The target is a WcaF family extracellular polysaccharide biosynthesis acetyltransferase from Bacteroidales.

Target sequence: LLRIFGAKIGKNVIIKNNVGIKFPWKITIGDNVWLGEYVWIDNIDKVEIENDVCISQGALLLTGNHDYTKPTFNYRNAPIYIEEGAWIGAKTVVCPGVKVHSHAILTVGSIATKDLETYSIYQGNPAVKIRNRIIN

Starting nanobody, numbered sequentially rather than by an antibody scheme: QVKLEESGGGLVQAGGSLRLSCAASGRTFIVNAMGWFRQTPGKERELVAAIFFDPPYTHYADSVKGRFTISRDNAKSTVYLQMNSLKPEDTAVYYCAAYNSRNLQVYWGPGTQVTVSS

Every structure and effect on binding described here is computed, not measured.

## Variant 1

Does the Y57W variant hold on to the target more tightly?

Prediction: Seemingly not; its grip stays similar. Tyr57, in the binder's CDR2, rests against the target's Phe23 and Trp25. Tryptophan keeps no lasting contact, which suggests that those contacts contribute little here. The starting design remains the incumbent, the best so far.

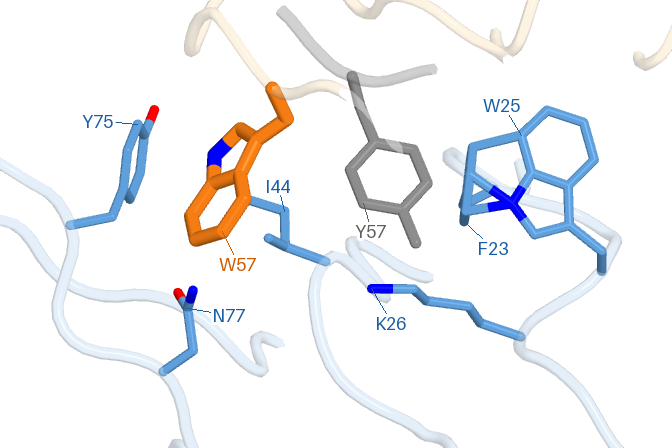
Y57W near target Phe23 and Trp25, with the old side chain gray, the new one orange and target residues blue. These views use one predicted model apiece and draw its polar contacts as dashes; the discussion ignores those that don't recur across predictions.

## Variant 2

Does S101I reduce the binder's affinity for the target?

Prediction: Yes, affinity seems to decrease. Ser101, in CDR3, forms a backbone-to-backbone hydrogen bond with the target's Ile21 and lies against its Lys22 and Trp40. With isoleucine, the binder cannot be placed reliably. The side chain may be too bulky where the backbones meet, and the edit is dropped.

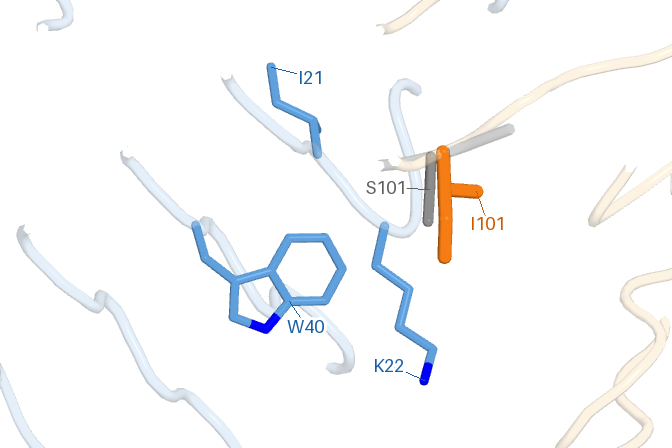
S101I with target Ile21, Lys22 and Trp40.

## Variant 3

How do P55H, R102I, N103D and V106L together affect binding?

Prediction: Unfavourably; binding suffers. In the incumbent, CDR2's Pro55 meets target Ile44 and Tyr75. In CDR3, Arg102 lies on target Trp40, Asn103 grazes Asn18 and Val19, and Val106 touches Leu1 and Phe5. The variant has no dependable bound arrangement, so no single edit can be blamed. None is kept.

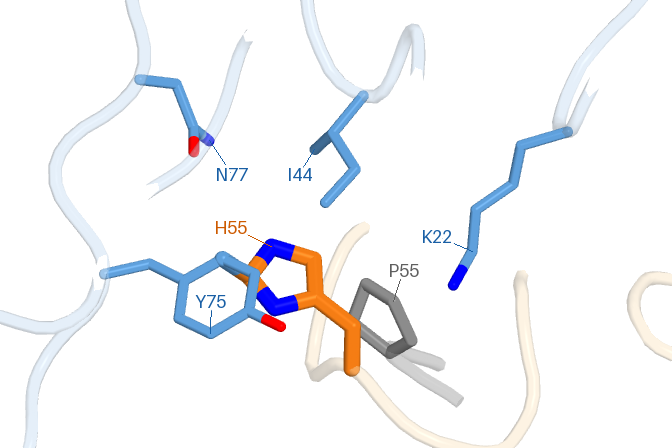
P55H with target Lys22, Ile44, Tyr75 and Asn77.

## Variant 4

Is A50L worth making in the binder?

Prediction: Probably, yes. A gain in binding is expected. Ala50, in CDR2, makes no consistent contact, whereas leucine reaches the target's Phe5 and Trp25. Filling space beside these aromatic rings probably outweighs two lost contacts, binder Phe52 with target Pro24 and binder Ser101 with target Trp40. This variant becomes the incumbent.

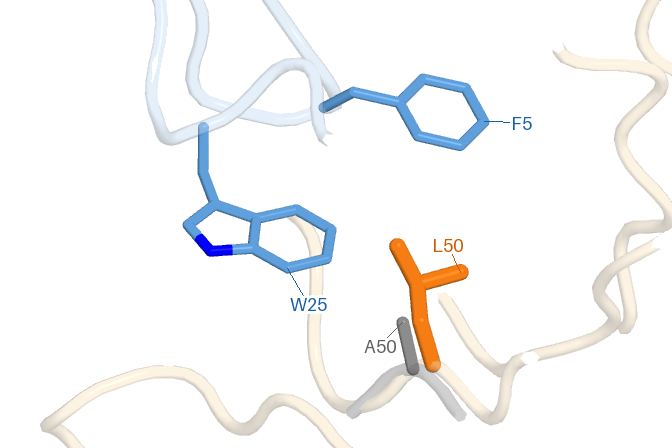
A50L with target Phe5 and Trp25.

## Variant 5

Could Y99L, S101I, R102F and V106S weaken the interaction with the target?

Prediction: Yes, they likely weaken it greatly. CDR3's Tyr99 sits against target Phe5 and Pro24 and hydrogen-bonds to the backbone of Ile21, a bond leucine's side chain cannot make. The other edited residues meet target Ile21, Trp40, Leu1 and Phe5. No trustworthy complex emerges, and the set is discarded. S101I is unfavourable alone, but the shares of the loss are unknown.

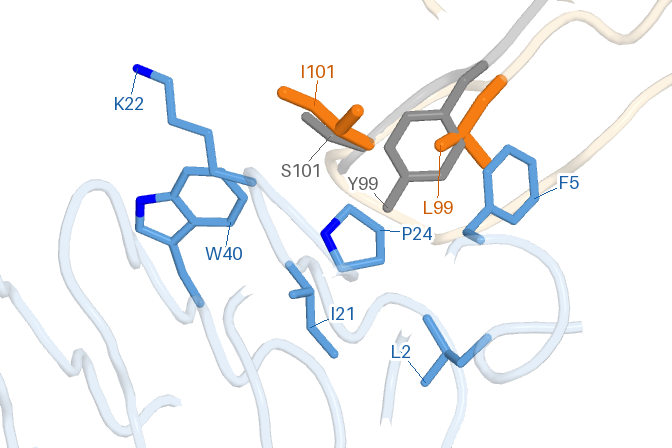
S101I and Y99L with target Phe5, Ile21, Lys22, Pro24 and Trp40.

## Variant 6

If F52W, H59K, S101G and R102I were made, would binding suffer?

Prediction: Yes, severely. In the incumbent's CDR2, Phe52 touches target Phe23 and Trp25, while His59 both rests on Trp25 and hydrogen-bonds to it. The CDR3 edits alter the residues meeting target Ile21 and Trp40. With both loops changed, the binder's position is uncertain and the cause cannot be isolated. The incumbent stands.

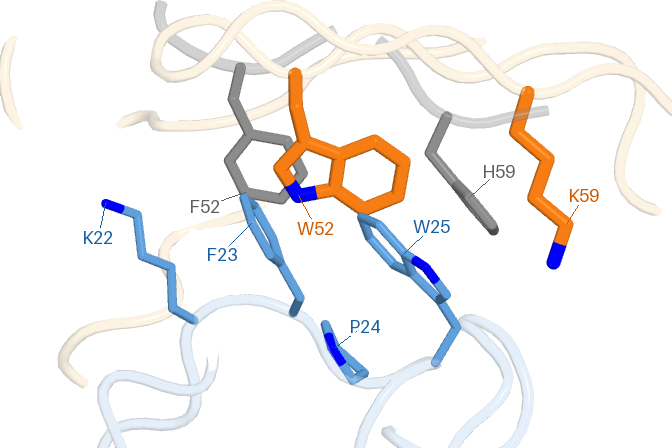
F52W and H59K with target Lys22, Phe23, Pro24 and Trp25.

## Variant 7

Does the L50M variant grip the target more tightly?

Prediction: Seemingly not; its grip is much the same. The binder's Leu50 touches target Phe5 and Trp25, and methionine retains only Phe5. Hydrophobic reach toward Phe5 may therefore matter more than exact shape. Leu50 stays.

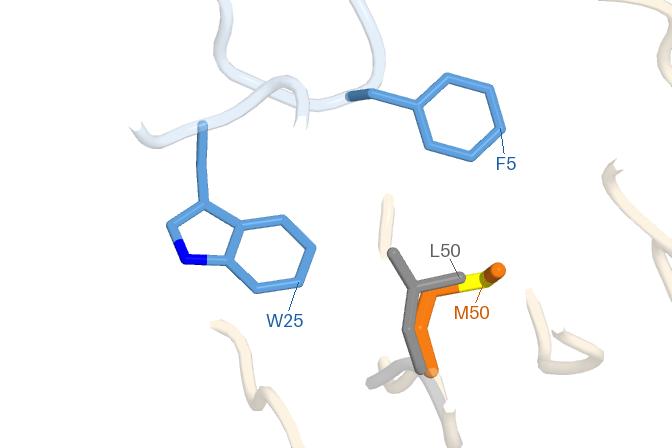
L50M with target Phe5 and Trp25.

## Variant 8

Does S101G lower the binder's affinity?

Prediction: Yes, affinity seems to fall. Glycine keeps the backbone hydrogen bond to target Ile21, and binder Pro55 gains a contact with target Ile44, so the contacts do not explain the decline. Glycine's flexibility may make CDR3 costlier to hold in place. The edit is not kept.

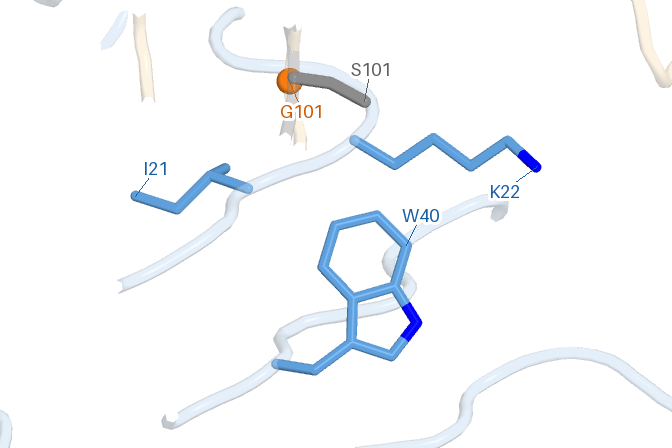
S101G with target Ile21, Lys22 and Trp40.

## Variant 9

What is the effect of Y99V on binding?

Prediction: Very unfavourable; binding suffers heavily. The binder's Tyr99 spans target Phe5 and Pro24 and hydrogen-bonds to the Ile21 backbone. With valine, no convincing binding mode is found. It may be too short to fill this space while the neighbouring residues stay unchanged. The incumbent keeps Tyr99.

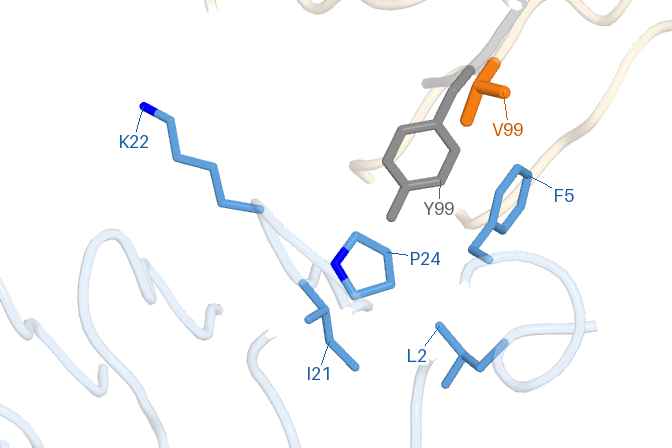
Y99V with target Phe5, Ile21 and Pro24.

## Variant 10

Are F52N and V106T worth making?

Prediction: Probably, yes; binding should improve. In CDR2, Asn52 still meets target Phe23 and Trp25, so those contacts need no aromatic ring. In CDR3, Thr106 only brushes target Phe5, where valine touches both Leu1 and Phe5.

Elsewhere, binder Ala33 gains target Phe5 and Trp25, and binder Ala97 gains Phe5. The pair may let the nanobody settle closer, though neither edit can be credited separately. Both enter the incumbent.

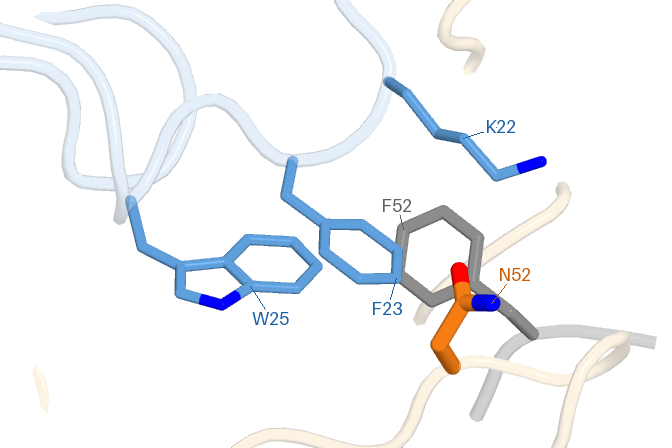
F52N with target Lys22, Phe23 and Trp25.

## Variant 11

Could Y99Q and S101N weaken the interaction?

Prediction: Yes, probably by a wide margin. Binder Tyr99 now touches target Ile4 as well as Phe5 and Pro24, while Ser101 bonds to Ile21 and lies against Lys22. The variant cannot be positioned with confidence. Polar amides may suit this largely hydrophobic surface poorly, and both edits are dropped.

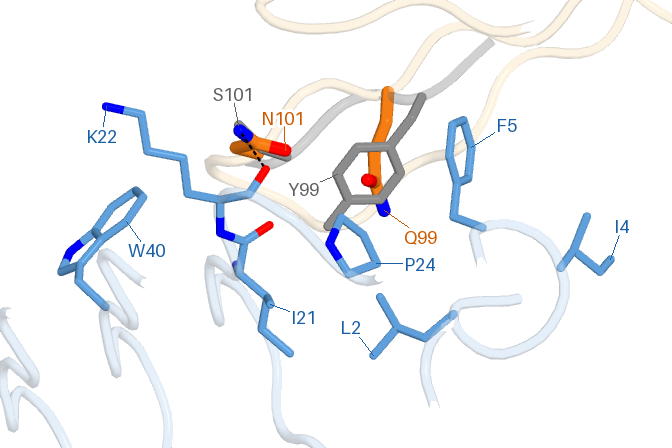
S101N and Y99Q with target Ile4, Phe5, Ile21, Lys22, Pro24 and Trp40.

## Variant 12

If Y57W and T106D were made, would binding suffer?

Prediction: Yes, sharply. The incumbent's Tyr57 lies against target Trp25 and Lys26, and its Thr106 skims Phe5. The variant yields no reliable complex and is set aside. Y57W is neutral in the starting design, so suspicion falls on aspartate's charge beside a hydrophobic helix, although the background has changed too.

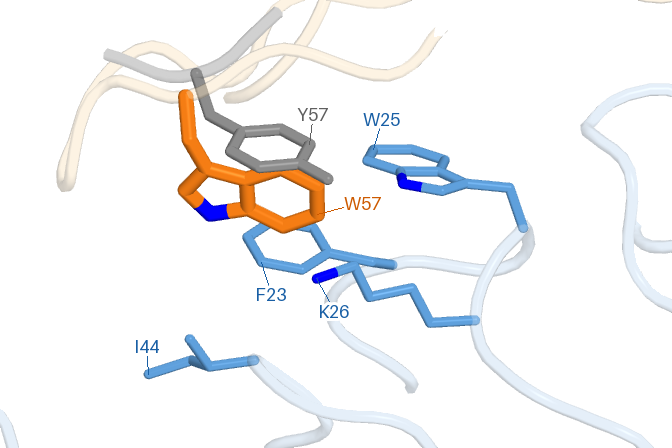
Y57W with target Phe23, Trp25, Lys26 and Ile44.

## Variant 13

Does S101G, made in the current incumbent, tighten the hold on the target?

Prediction: Seemingly not; the hold loosens greatly. Glycine preserves the backbone bond to target Ile21 but loses serine's contact with Lys22. Binder Asn32 and Asp54 gain hydrogen bonds to target Lys22, and Pro55 reaches target Ile44. However, binder Ala33 leaves target Phe5 and Trp25, and Tyr57 also leaves Trp25. The new bonds apparently cannot offset the lost packing and a looser loop. Ser101 stays.

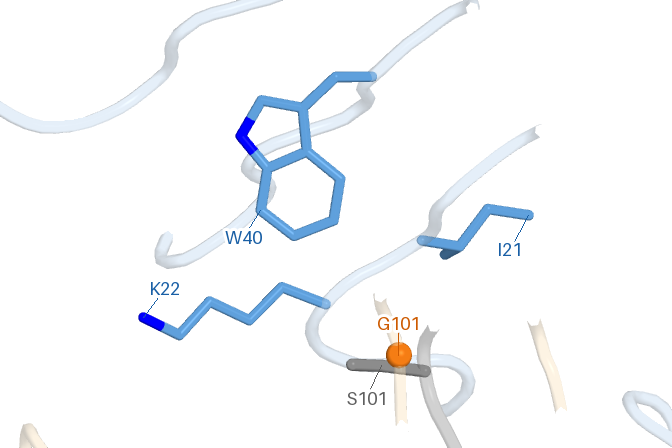
S101G with target Ile21, Lys22 and Trp40.

## Variant 14

Do N32M, A33L, Y99L and S101V reduce the binder's affinity?

Prediction: No, affinity seems to increase. In CDR1, Met32 gives up asparagine's faint touch on target Lys22, and Leu33 meets Pro24 and Trp25 in place of Phe5 and Trp25. In CDR3, Leu99 keeps only target Phe5, losing tyrosine's hydrogen bond. Val101 keeps the Ile21 backbone bond and Lys22 contact, and adds Trp40.

Binder Asn52, Phe53 and Asp54 all engage target Lys22, the first and last through hydrogen bonds. Meanwhile, binder Tyr57, Ala97 and Leu104 lose target Trp25, Phe5 and Gly20, respectively. Leu33 may compensate for the smaller residue at 99 by taking over Pro24. All four edits join the incumbent as a set.

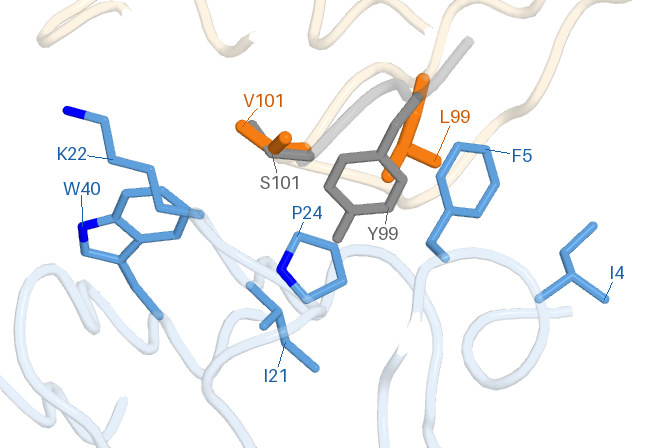
S101V and Y99L with target Phe5, Ile21, Lys22, Pro24 and Trp40.

## Variant 15

How do N52Q, D54T, Y57F and T58I affect binding?

Prediction: Very unfavourably; binding drops steeply. In the incumbent's CDR2, Asn52 and Asp54 hydrogen-bond to target Lys22, Tyr57 rests on Phe23 and Ile44, and Thr58 grazes Trp25. The variant finds no well-defined position. Even conservative edits may upset the loop's geometry around target Lys22, but the cause is unresolved. None is kept.

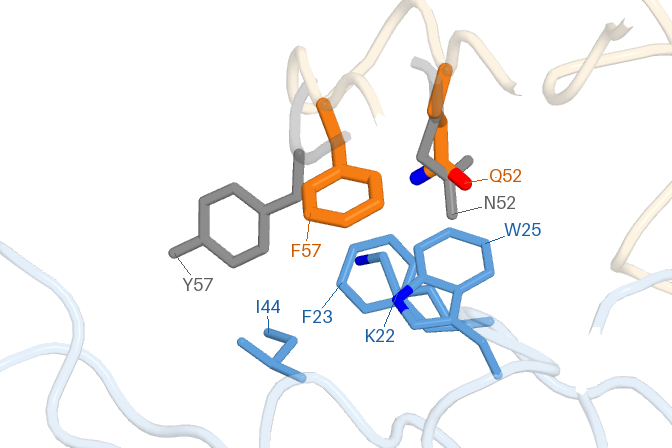
Y57F and N52Q with target Lys22, Phe23, Trp25 and Ile44.

## Variant 16

Are D54T and V101L worth making?

Prediction: Probably not; a large fall in binding is expected. Binder Asp54 and Val101 both meet target Lys22, and Val101 also engages Ile21 and Trp40. The edited binder has no credible placement. Leucine may be too large at 101, or threonine may reshape CDR2. The incumbent is unchanged.

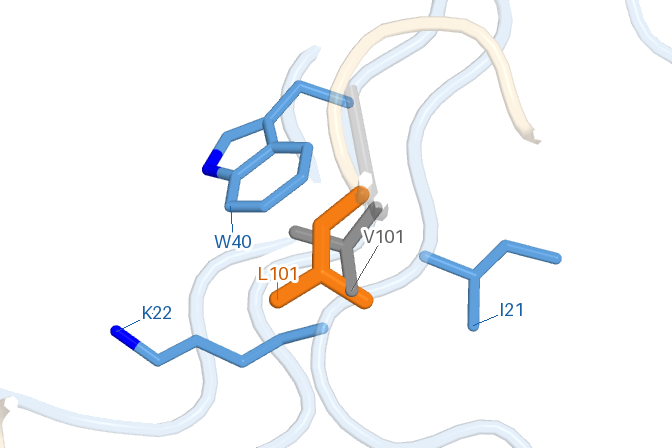
V101L with target Ile21, Lys22 and Trp40.

## Variant 17

Could L33F and N103R weaken the interaction?

Prediction: Yes, they likely weaken it severely. Binder Leu33 fits against target Pro24 and Trp25, while Asn103 only brushes Asn18 and Val19. The bound arrangement becomes uncertain. Phenylalanine could overfill the space at 33, though arginine's size and charge cannot be ruled out. Both are dropped.

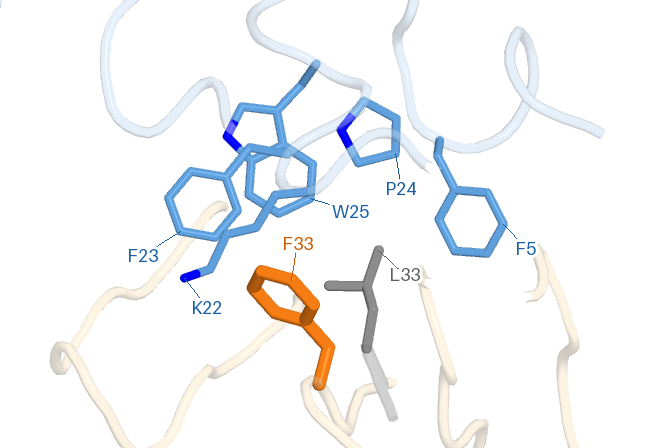
L33F with target Phe5, Pro24 and Trp25.

## Variant 18

If V101S were made, would binding suffer?

Prediction: Yes, it would. Serine keeps the backbone bond to target Ile21 and the Lys22 contact, but loses Trp40. Binder Leu99 gains target Pro24, while Asn52, Phe53 and Asp54 all lose their hold on target Lys22. This reversal isolates valine's contribution in this background: it appears both to pack against the target and to support CDR2's fit. Val101 stays.

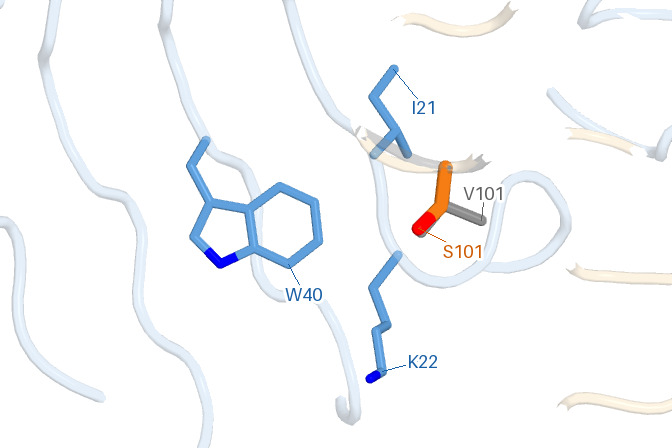
V101S with target Ile21, Lys22 and Trp40.

## What the predictions favor

The best design overall is variant 14, carrying N32M, A33L, A50L, F52N, Y99L, S101V and V106T. It is predicted to bind far better than the start, with a confidently modelled interface.

Final sequence: QVKLEESGGGLVQAGGSLRLSCAASGRTFIVMLMGWFRQTPGKERELVALINFDPPYTHYADSVKGRFTISRDNAKSTVYLQMNSLKPEDTAVYYCAALNVRNLQTYWGPGTQVTVSS

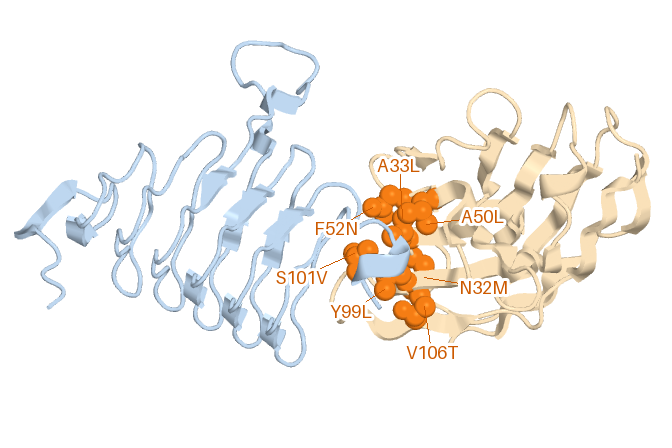
The final complex, with the target pale blue, the binder pale orange and side chains that differ from the start as orange spheres.

The predictions favor hydrophobic cover over the target's helical Leu2, Ile4 and Phe5 and its Pro24 and Trp25 loop. Binder Leu33, Leu50, Leu99 and Leu104 supply much of it, alongside framework Phe37 and Trp108, with His59 also resting on target Trp25. Leucine or methionine suits position 50, while leucine at 99 is favored only together with its accompanying edits.

At binder position 101, the preference is for compact valine, which pairs its backbone with target Ile21 and packs against Lys22 and, like binder Arg102, Trp40. In CDR2, the favored arrangement has small polar Asn52 and Asp54 hydrogen-bonding to target Lys22, with the rings of Pro55 and Tyr57 on target Phe23 and Ile44.

The clearest edits to avoid are glycine or isoleucine at binder position 101, a return to serine there, and valine at 99 on its own. Combined edits also suggest, less firmly, avoiding polar amides at 99 and 101, a negative charge at 106, an aromatic ring at 33 and threonine at 54.